The target is a DUF2824 family protein with the sequence: MQIKLIDNPVKLAEFLNNPANTGNIVDSGDKYYIKPDAVYLGIYEGLMLVGVHEVRNFWYTVVECHAIYTPGFRGEYALQGHRLFCKWLLENSPFTNSITTVPDSTKYGRALIRLLGATRIGHMDDAYLKDGKPAGVTLYQLTRSQYEELLNVNSSNRE

The starting design is an 85-residue helical minibinder with the sequence: MSEIEEALDEVERLVLQTAPGAPPNTPAINKALRRLFRLAYAKAKSNPELRERVDALEKKASEYLNQGAKMPLFIALADVRRAAR

Backbone model:
Amino acid sequence: MQIKLIDNPVKLAEFLNNPANTGNIVDSGDKYYIKPDAVYLGIYEGLMLVGVHEVRNFWYTVVECHAIYTPGFRGEYALQGHRLFCKWLLENSPFTNSITTVPDSTKYGRALIRLLGATRIGHMDDAYLKDGKPAGVTLYQLTRSQYEELLNVNSSNRE
Amino acid sequence: MSEIEEALDEVERLVLQTAPGAPPNTPAINKALRRLFRLAYAKAKSNPELRERVDALEKKASEYLNQGAKMPLFIALADVRRAAR
Repeated sequence: MQIKLIDNPVKLAEFLNNPANTGNIVDSGDKYYIKPDAVYLGIYEGLMLVGVHEVRNFWYTVVECHAIYTPGFRGEYALQGHRLFCKWLLENSPFTNSITTVPDSTKYGRALIRLLGATRIGHMDDAYLKDGKPAGVTLYQLTRSQYEELLNVNSSNRE
Repeated sequence: MSEIEEALDEVERLVLQTAPGAPPNTPAINKALRRLFRLAYAKAKSNPELRERVDALEKKASEYLNQGAKMPLFIALADVRRAAR
């Protein structure tokens, strides 16, 4: 497992517009909106891109983060990928907080964010359309000190 | 703490304090960037790897001043910090 900046915009778009990867959050026929002010990191199994982490500044010291993994890489692999991403983010930015939204339709996503120790800070009803129907999202935060705690607990003694 | 680390920290602090949507090109950030580049290029004279990272940082700083994208600048600052050790 390796993390690095994605420098191929075609490969990024192919991953994010593959329905197997994003069909649970993007309606049929729509494309994933690739944000021009975001940074995209790839999680690689060998040469194979299996996960993408999107990071953008949301507020003063707060970043908004989202992660998309290929099916089959969404369990323990994705948890370890998020730990690697947390390490990268601490080493490469001075942020103090990260936020994410997890669609109600993704039971897997909610389970993963809880295992990272994120704090649930709210829920937004009707925050997006999925298959033409309003759907909600749950809002989570993970502070820099929580990132640091996660990585200290992630040392060889726990994994 | 070395002078270059202080200069890197000051640029990071000023960028972090910039409100979303506020003009990024301020007198304070320009002063901090001038100090950082003076120190960084001086140290880079004997360190080709550092010089490469400082050249990349200059490009990202220019893009930040024009477009306000914080994360690419933070990444470039971290690269310089590592290469300057």

The site on the target comprises strand residues (L5, V39, V55, N57, F58, W59), helical residues (W88, L89, E91, N92) and loops (P36 to A38, Y60 and T61, S93 to F95). The binder meets it with helix 1, the following loop and helix 4. All structures and binding effects described here come from computation rather than experiment. Each design is built from, and compared with, the best design so far, called the template.

With Q17V/A19L swapped in, the first design ends up a weaker binder in the prediction. In helix 1, Q17 only grazes target Y60, whereas valine rests against it, and loop position 19 touches the same ring as either alanine or leucine. Binder K70 gains a hydrogen bond to the target Y60 backbone, but binder R82 loses its bond to the target E91 backbone, which may outweigh the gains.

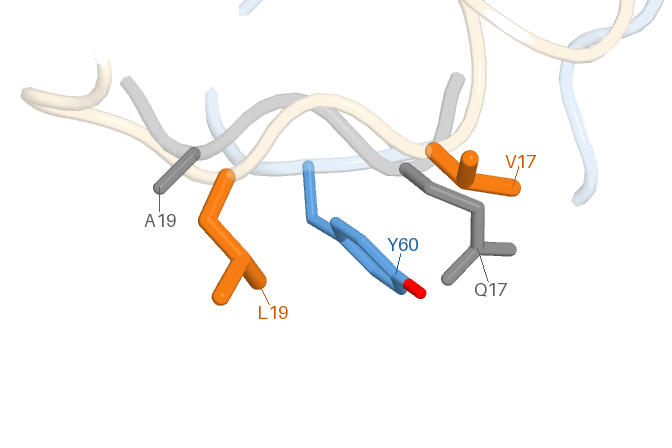
Binder mutations Q17V/A19L beside target Y60, with old side chains in gray, new ones in orange and the target in blue. These views use one predicted model apiece and draw its polar contacts as dashes; the text goes by what most predictions agree on, which may be fewer bonds.

Modelling suggests that, upon P20A/P72Q, the binder loses affinity. Loop residue P20 lies against target W59 and Y60, while alanine keeps no stable contact. In helix 4, Q72 still meets target V39 and adds a hydrogen bond to the target A38 backbone. Removing the rigid P20 ring from its aromatic neighbours is the likelier cost.

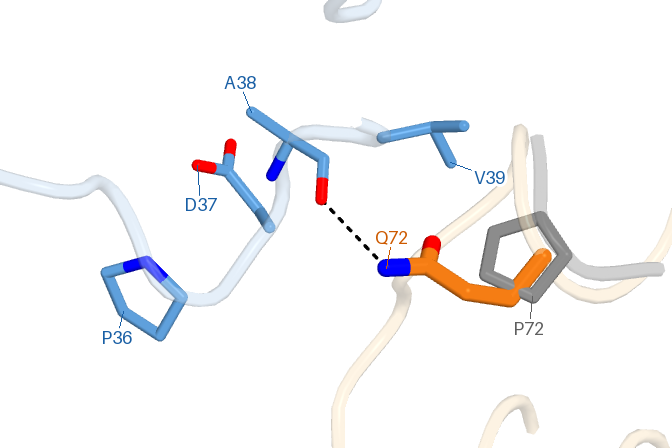
Binder mutation P72Q with target P36, D37, A38 and V39.

The pair Q17M/F74I seems to hurt predicted binding. Position 17 remains at the fringe of target Y60, and isoleucine at 74 in helix 4 still touches target P94. Nearby, however, binder M71 parts from target W88 and S93, so a shorter, branched side chain at 74 may seat the helix less well.

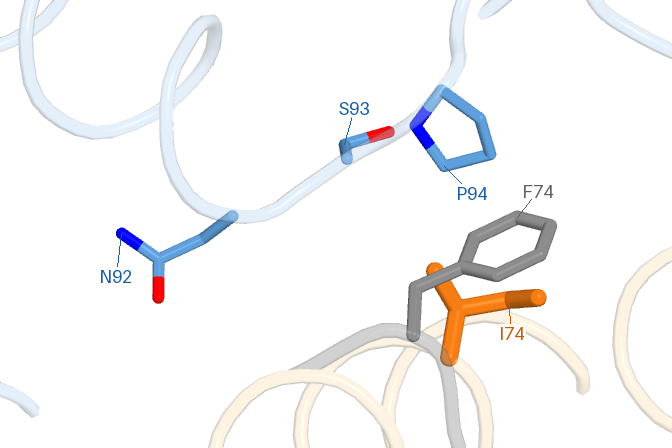
Binder mutation F74I with target N92, S93 and P94.

On this prediction, E12D/R82F would make binding far weaker. In the template, E12 of helix 1 rests on target P94, and R82 of helix 4 hydrogen-bonds to target N92 and the E91 backbone. Aspartate has less reach, and a phenyl ring cannot donate those bonds. The mutant cannot be placed reliably on the target, so these explanations rest on chemistry alone.

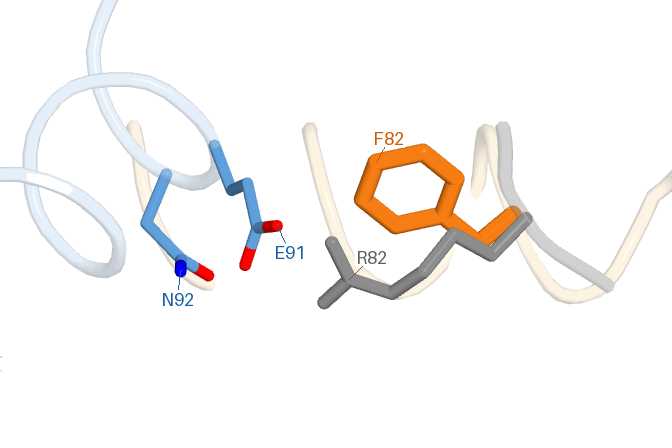
Binder mutation R82F with target E91 and N92.

Under Q17W/P20Y, computed affinity moves sharply downward. Large aromatics replace a glutamine that skims target Y60 and a proline that fits against target W59 and Y60. No trustworthy binding geometry emerges, although crowding or a loosened binder loop is a plausible cause.

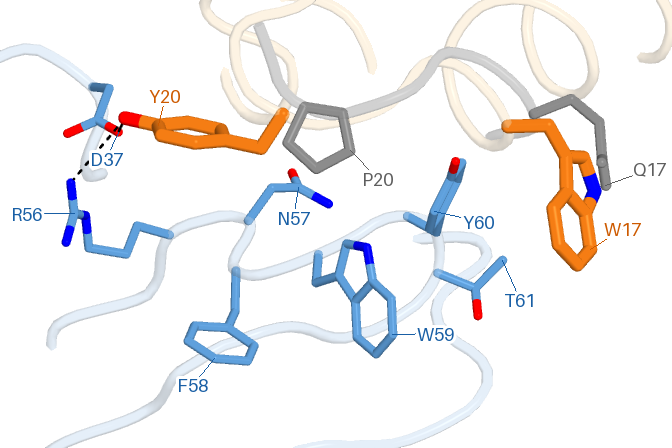
Binder mutations Q17W/P20Y with target D37 and R56 to T61.

The modelled effect of L16Q/P72W is binding comparable to that of the template. In helix 1, Q16 preserves the leucine's contacts with target T61 and P94 and adds a hydrogen bond to the P94 backbone. W72 reaches target L5 as well as V39, while binder A78 leaves target N92. Gains and losses may cancel, and neither mutation is kept.

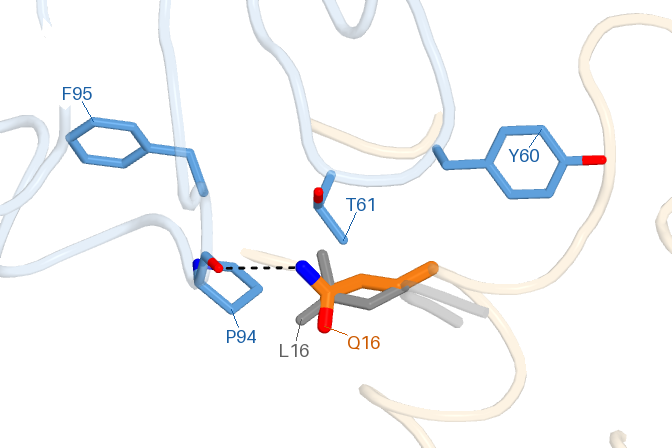
Binder mutation L16Q with target Y60, T61, P94 and F95.

With F74M/R82K in place, the design is predicted to be a much weaker binder, and its position on the target is uncertain. Methionine gives up the flat ring that meets target P94. Lysine keeps the positive charge but lacks the guanidinium group, which suits simultaneous bonding to target E91 and N92. Conserving hydrophobicity or charge appears insufficient at one or both positions.

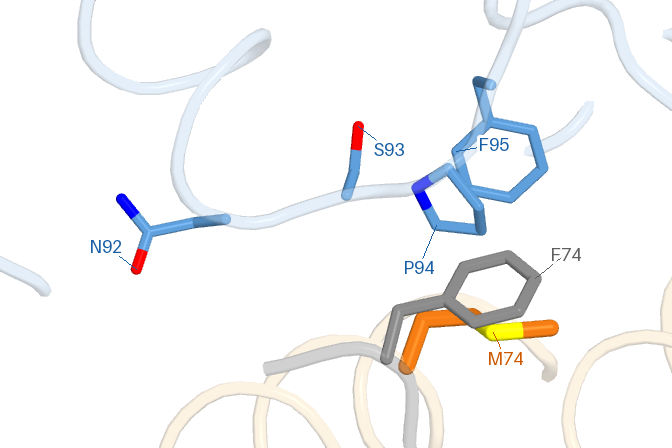
Binder mutation F74M with target N92, S93, P94 and F95.

Modelling indicates that, upon A19M/K70S, the binder roughly retains its affinity. M19 extends to target W59 in addition to Y60. In helix 4, S70 hydrogen-bonds to target N57, against which the lysine only leans, and binder M71 loses touch with target S93. Serine is thus tolerated in this pairing, but the starting design remains the template.

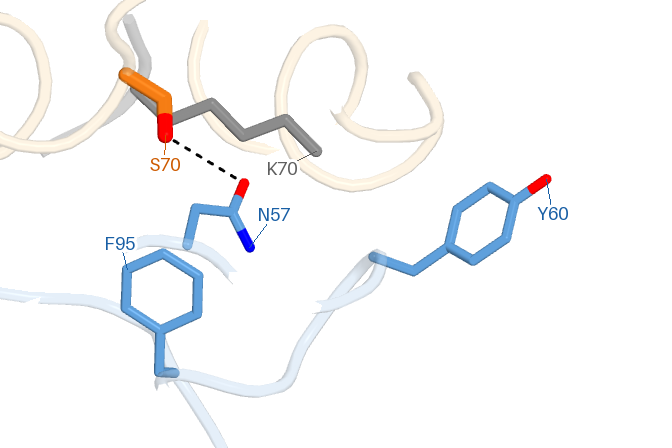
Binder mutation K70S with target N57, Y60 and F95.

The pair A69L/P72Y seems to help predicted binding. In the loop before helix 4, A69 has no lasting contact, whereas leucine reaches target D37. Tyrosine takes over the proline's contact with target V39, and binder M71 again loses target S93. The larger side chains may cover this edge of the site more fully, though their contributions cannot be separated. This design becomes the template.

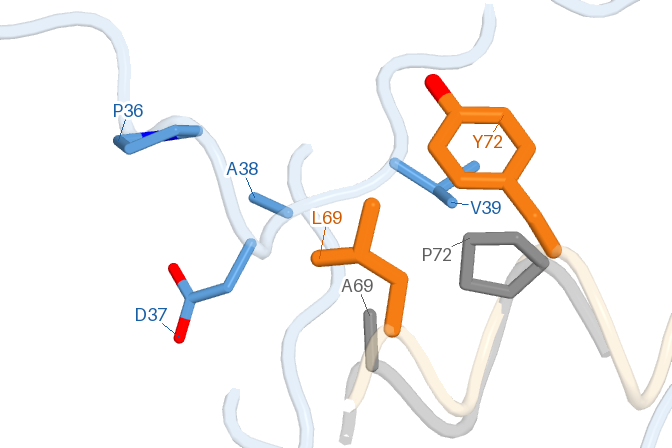
Binder mutations A69L/P72Y with target P36, D37, A38 and V39.

By the calculation, L8I/D9I would make binding stronger. Neither helix 1 position engages the target consistently, before or after. Elsewhere, binder K70 gains contact with target F95 and a hydrogen bond to the target Y60 backbone, while binder I75 leaves target V39. The effect is presumably indirect, perhaps through the packing of the binder's helices. Both mutations are carried forward.

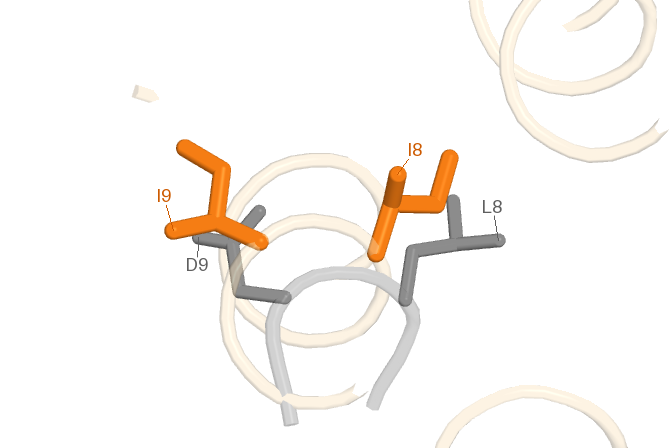
Binder mutations L8I/D9I, with no target residue near enough to be drawn.

Under Q17A/I29V, expected affinity hardly moves. Position 17 stays marginal to target Y60, and position 29 in helix 2 stays off the interface. Binder I75 regains target V39, while binder K70 loses its packing against target N57 and F95 and its bond to the Y60 backbone, suggesting that these particular lysine contacts are dispensable. The template is unchanged.

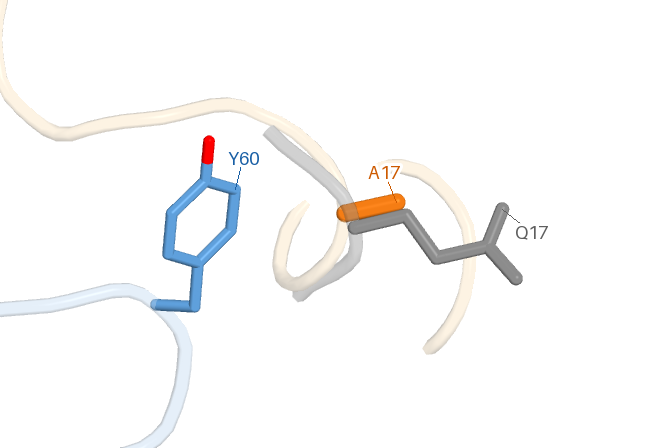
Binder mutation Q17A with target Y60.

The computed effect of K70S/F74N is greatly reduced binding. Of the lysine's interactions, serine retains only the hydrogen bond to target N57. In the template, F74 spans target S93, P94 and F95, but asparagine meets only P94, and binder L16 and M71 also lose target F95. Since K70S is tolerated alongside A19M, the small polar residue at 74 is the likelier cause.

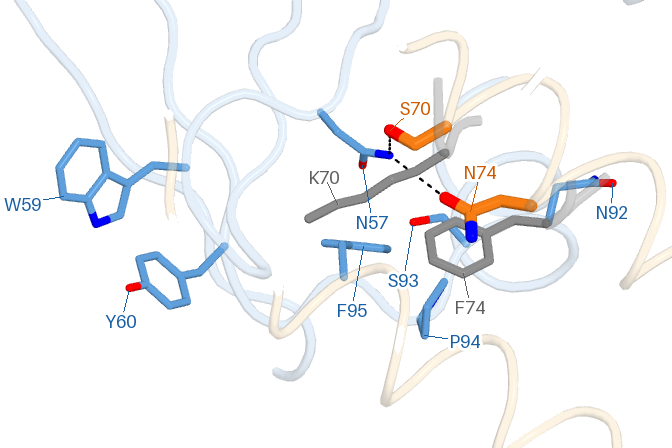
Binder mutations K70S/F74N with target N57, W59, Y60 and N92 to F95.

Swapping in Q17I/P20V gives a binder predicted to be weaker. Isoleucine, like glutamine, just brushes target Y60, and valine keeps the contacts that the template's proline makes with target N57 and W59. Binder K70 sheds the same interactions as in the neutral Q17A/I29V design, so contacts explain little here. Proline's restraint of the loop may be what matters.

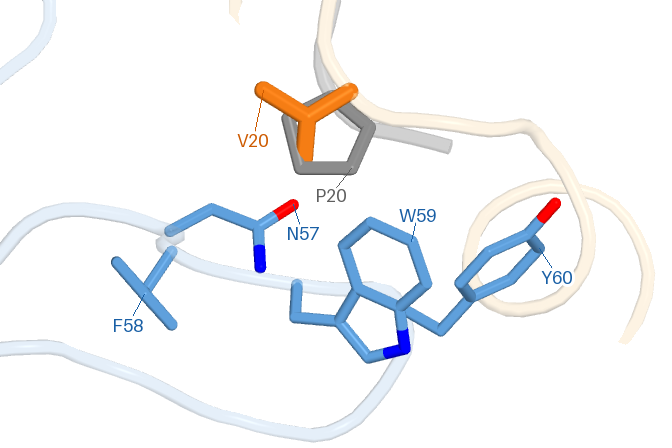
Binder mutation P20V with target N57, F58, W59 and Y60.

Modelling suggests that, upon K70E/Y72H, the binder loses a great deal of affinity. H72 still touches target V39. E70 lies against target N57 but forms neither of the lysine's hydrogen bonds, and target F95 loses contact with binder positions 16, 70, 71 and 74. A carboxylate cannot act as a donor, and the charge reversal may unsettle the surrounding packing.

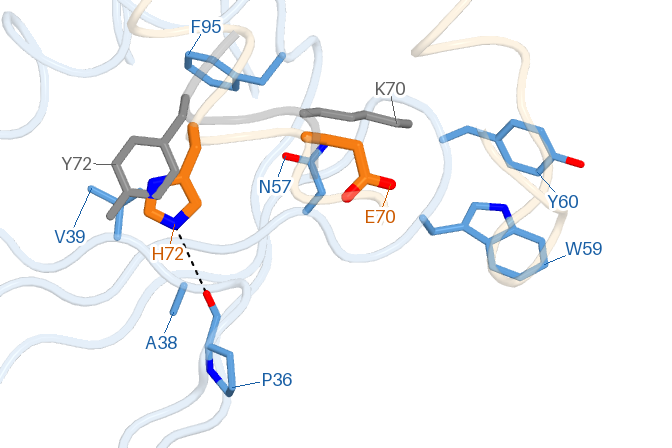
Binder mutations K70E/Y72H with target residues including V39, N57, Y60 and F95.

The pair F37Y/Q67G appears to strengthen computed binding. Neither position 37 in helix 2 nor loop position 67 holds a contact with the target in either form. Binder Y72 now reaches target L5, while binder K70 gives up target F95 and the Y60 backbone bond. Glycine may let the loop before helix 4 relax, but the contacts do not establish a cause. Both mutations join the template.

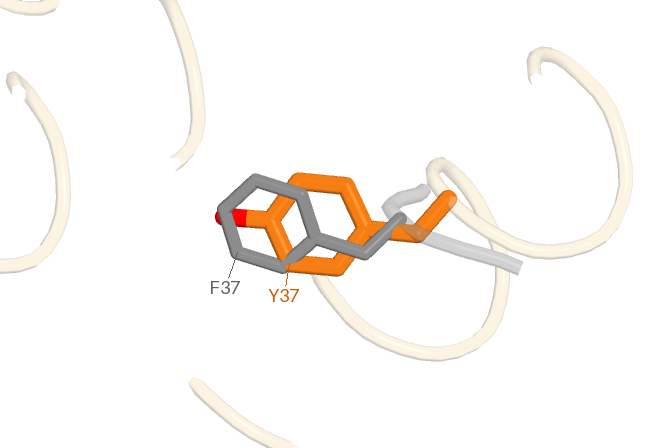
Binder mutation F37Y, with no target residue close enough to appear.

On this prediction, L69F/K70Q would make binding far weaker. F69 spreads from target D37 onto A38, V39 and R56, and Q70 keeps the hydrogen bond to target N57 while adding F95. The only contact lost is between binder F74 and target S93, which hardly accounts for so large a drop. The bulk of the ring or the missing positive charge may be responsible.

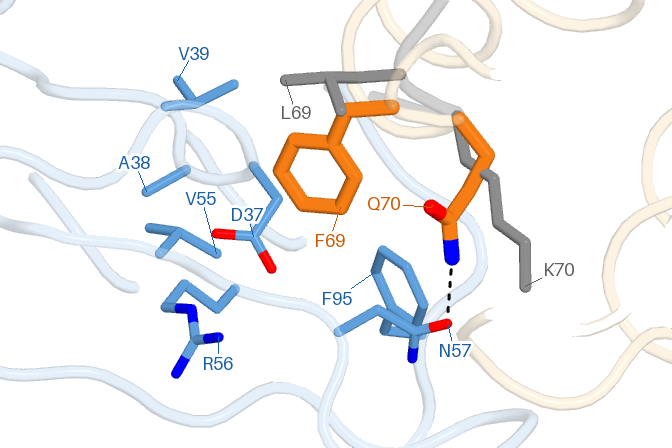
Binder mutations L69F/K70Q with target D37 to V39, V55 to N57 and F95.

Under Q17I/P20T, modelled affinity moves downward. I17 remains peripheral to target Y60. T20 exchanges target W59 for F58 and hydrogen-bonds to target N57 and the Y60 backbone, while binder M71 gains target V55. These additions do not explain the decline, which may again reflect the loss of proline's rigidity.

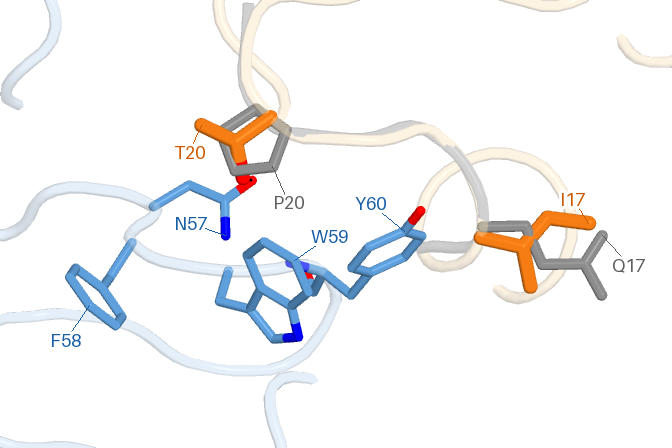
Binder mutations Q17I/P20T with target N57, F58, W59 and Y60.

The best design overall carries L8I/D9I/F37Y/Q67G/A69L/P72Y and is predicted to bind far better than the start, with a confidently modelled interface. Its sequence is: MSEIEEAIIEVERLVLQTAPGAPPNTPAINKALRRLYRLAYAKAKSNPELRERVDALEKKASEYLNGGLKMYLFIALADVRRAAR

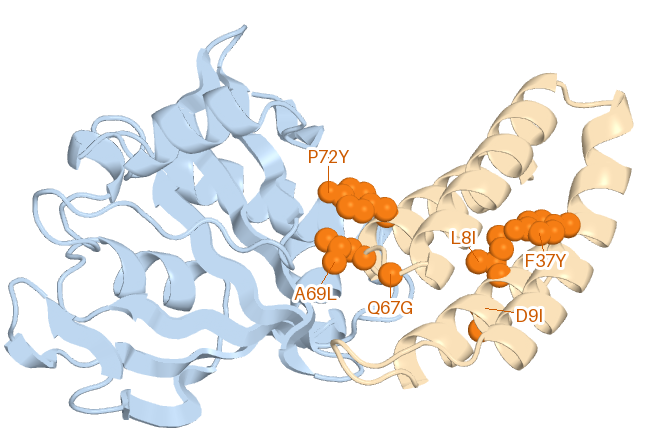
The whole final complex, with the target in pale blue, the binder in pale orange and side chains that differ from the start as orange spheres.

The predictions favor a binder whose helix 4 carries most of the interface through hydrophobic side chains: M71 and I75 against target W88, an aromatic F74 along target S93 to F95, and A78 beside target N92. At the ends of this patch they favor lysine at binder position 70, bonded to target N57, and arginine at 82, bonded to target N92 and the E91 backbone. Binder L69 and Y72 together suit the edge formed by target D37, V39 and L5. Binder E12 and L16 flank target P94, A19 meets target Y60, and a proline at 20 fits against target N57 and W59. Positions away from the interface also matter, as L8I/D9I and F37Y/Q67G indicate.

The predictions disfavor designs that replace binder P20, F74 or R82, put an acid at 70, or combine a ring at 69 with a neutral residue at 70. No design that makes position 17 more hydrophobic improves on its template. Because every mutation comes in a pair, preferences at single positions remain inferences, and added contacts or hydrogen bonds alone are a poor guide to predicted affinity.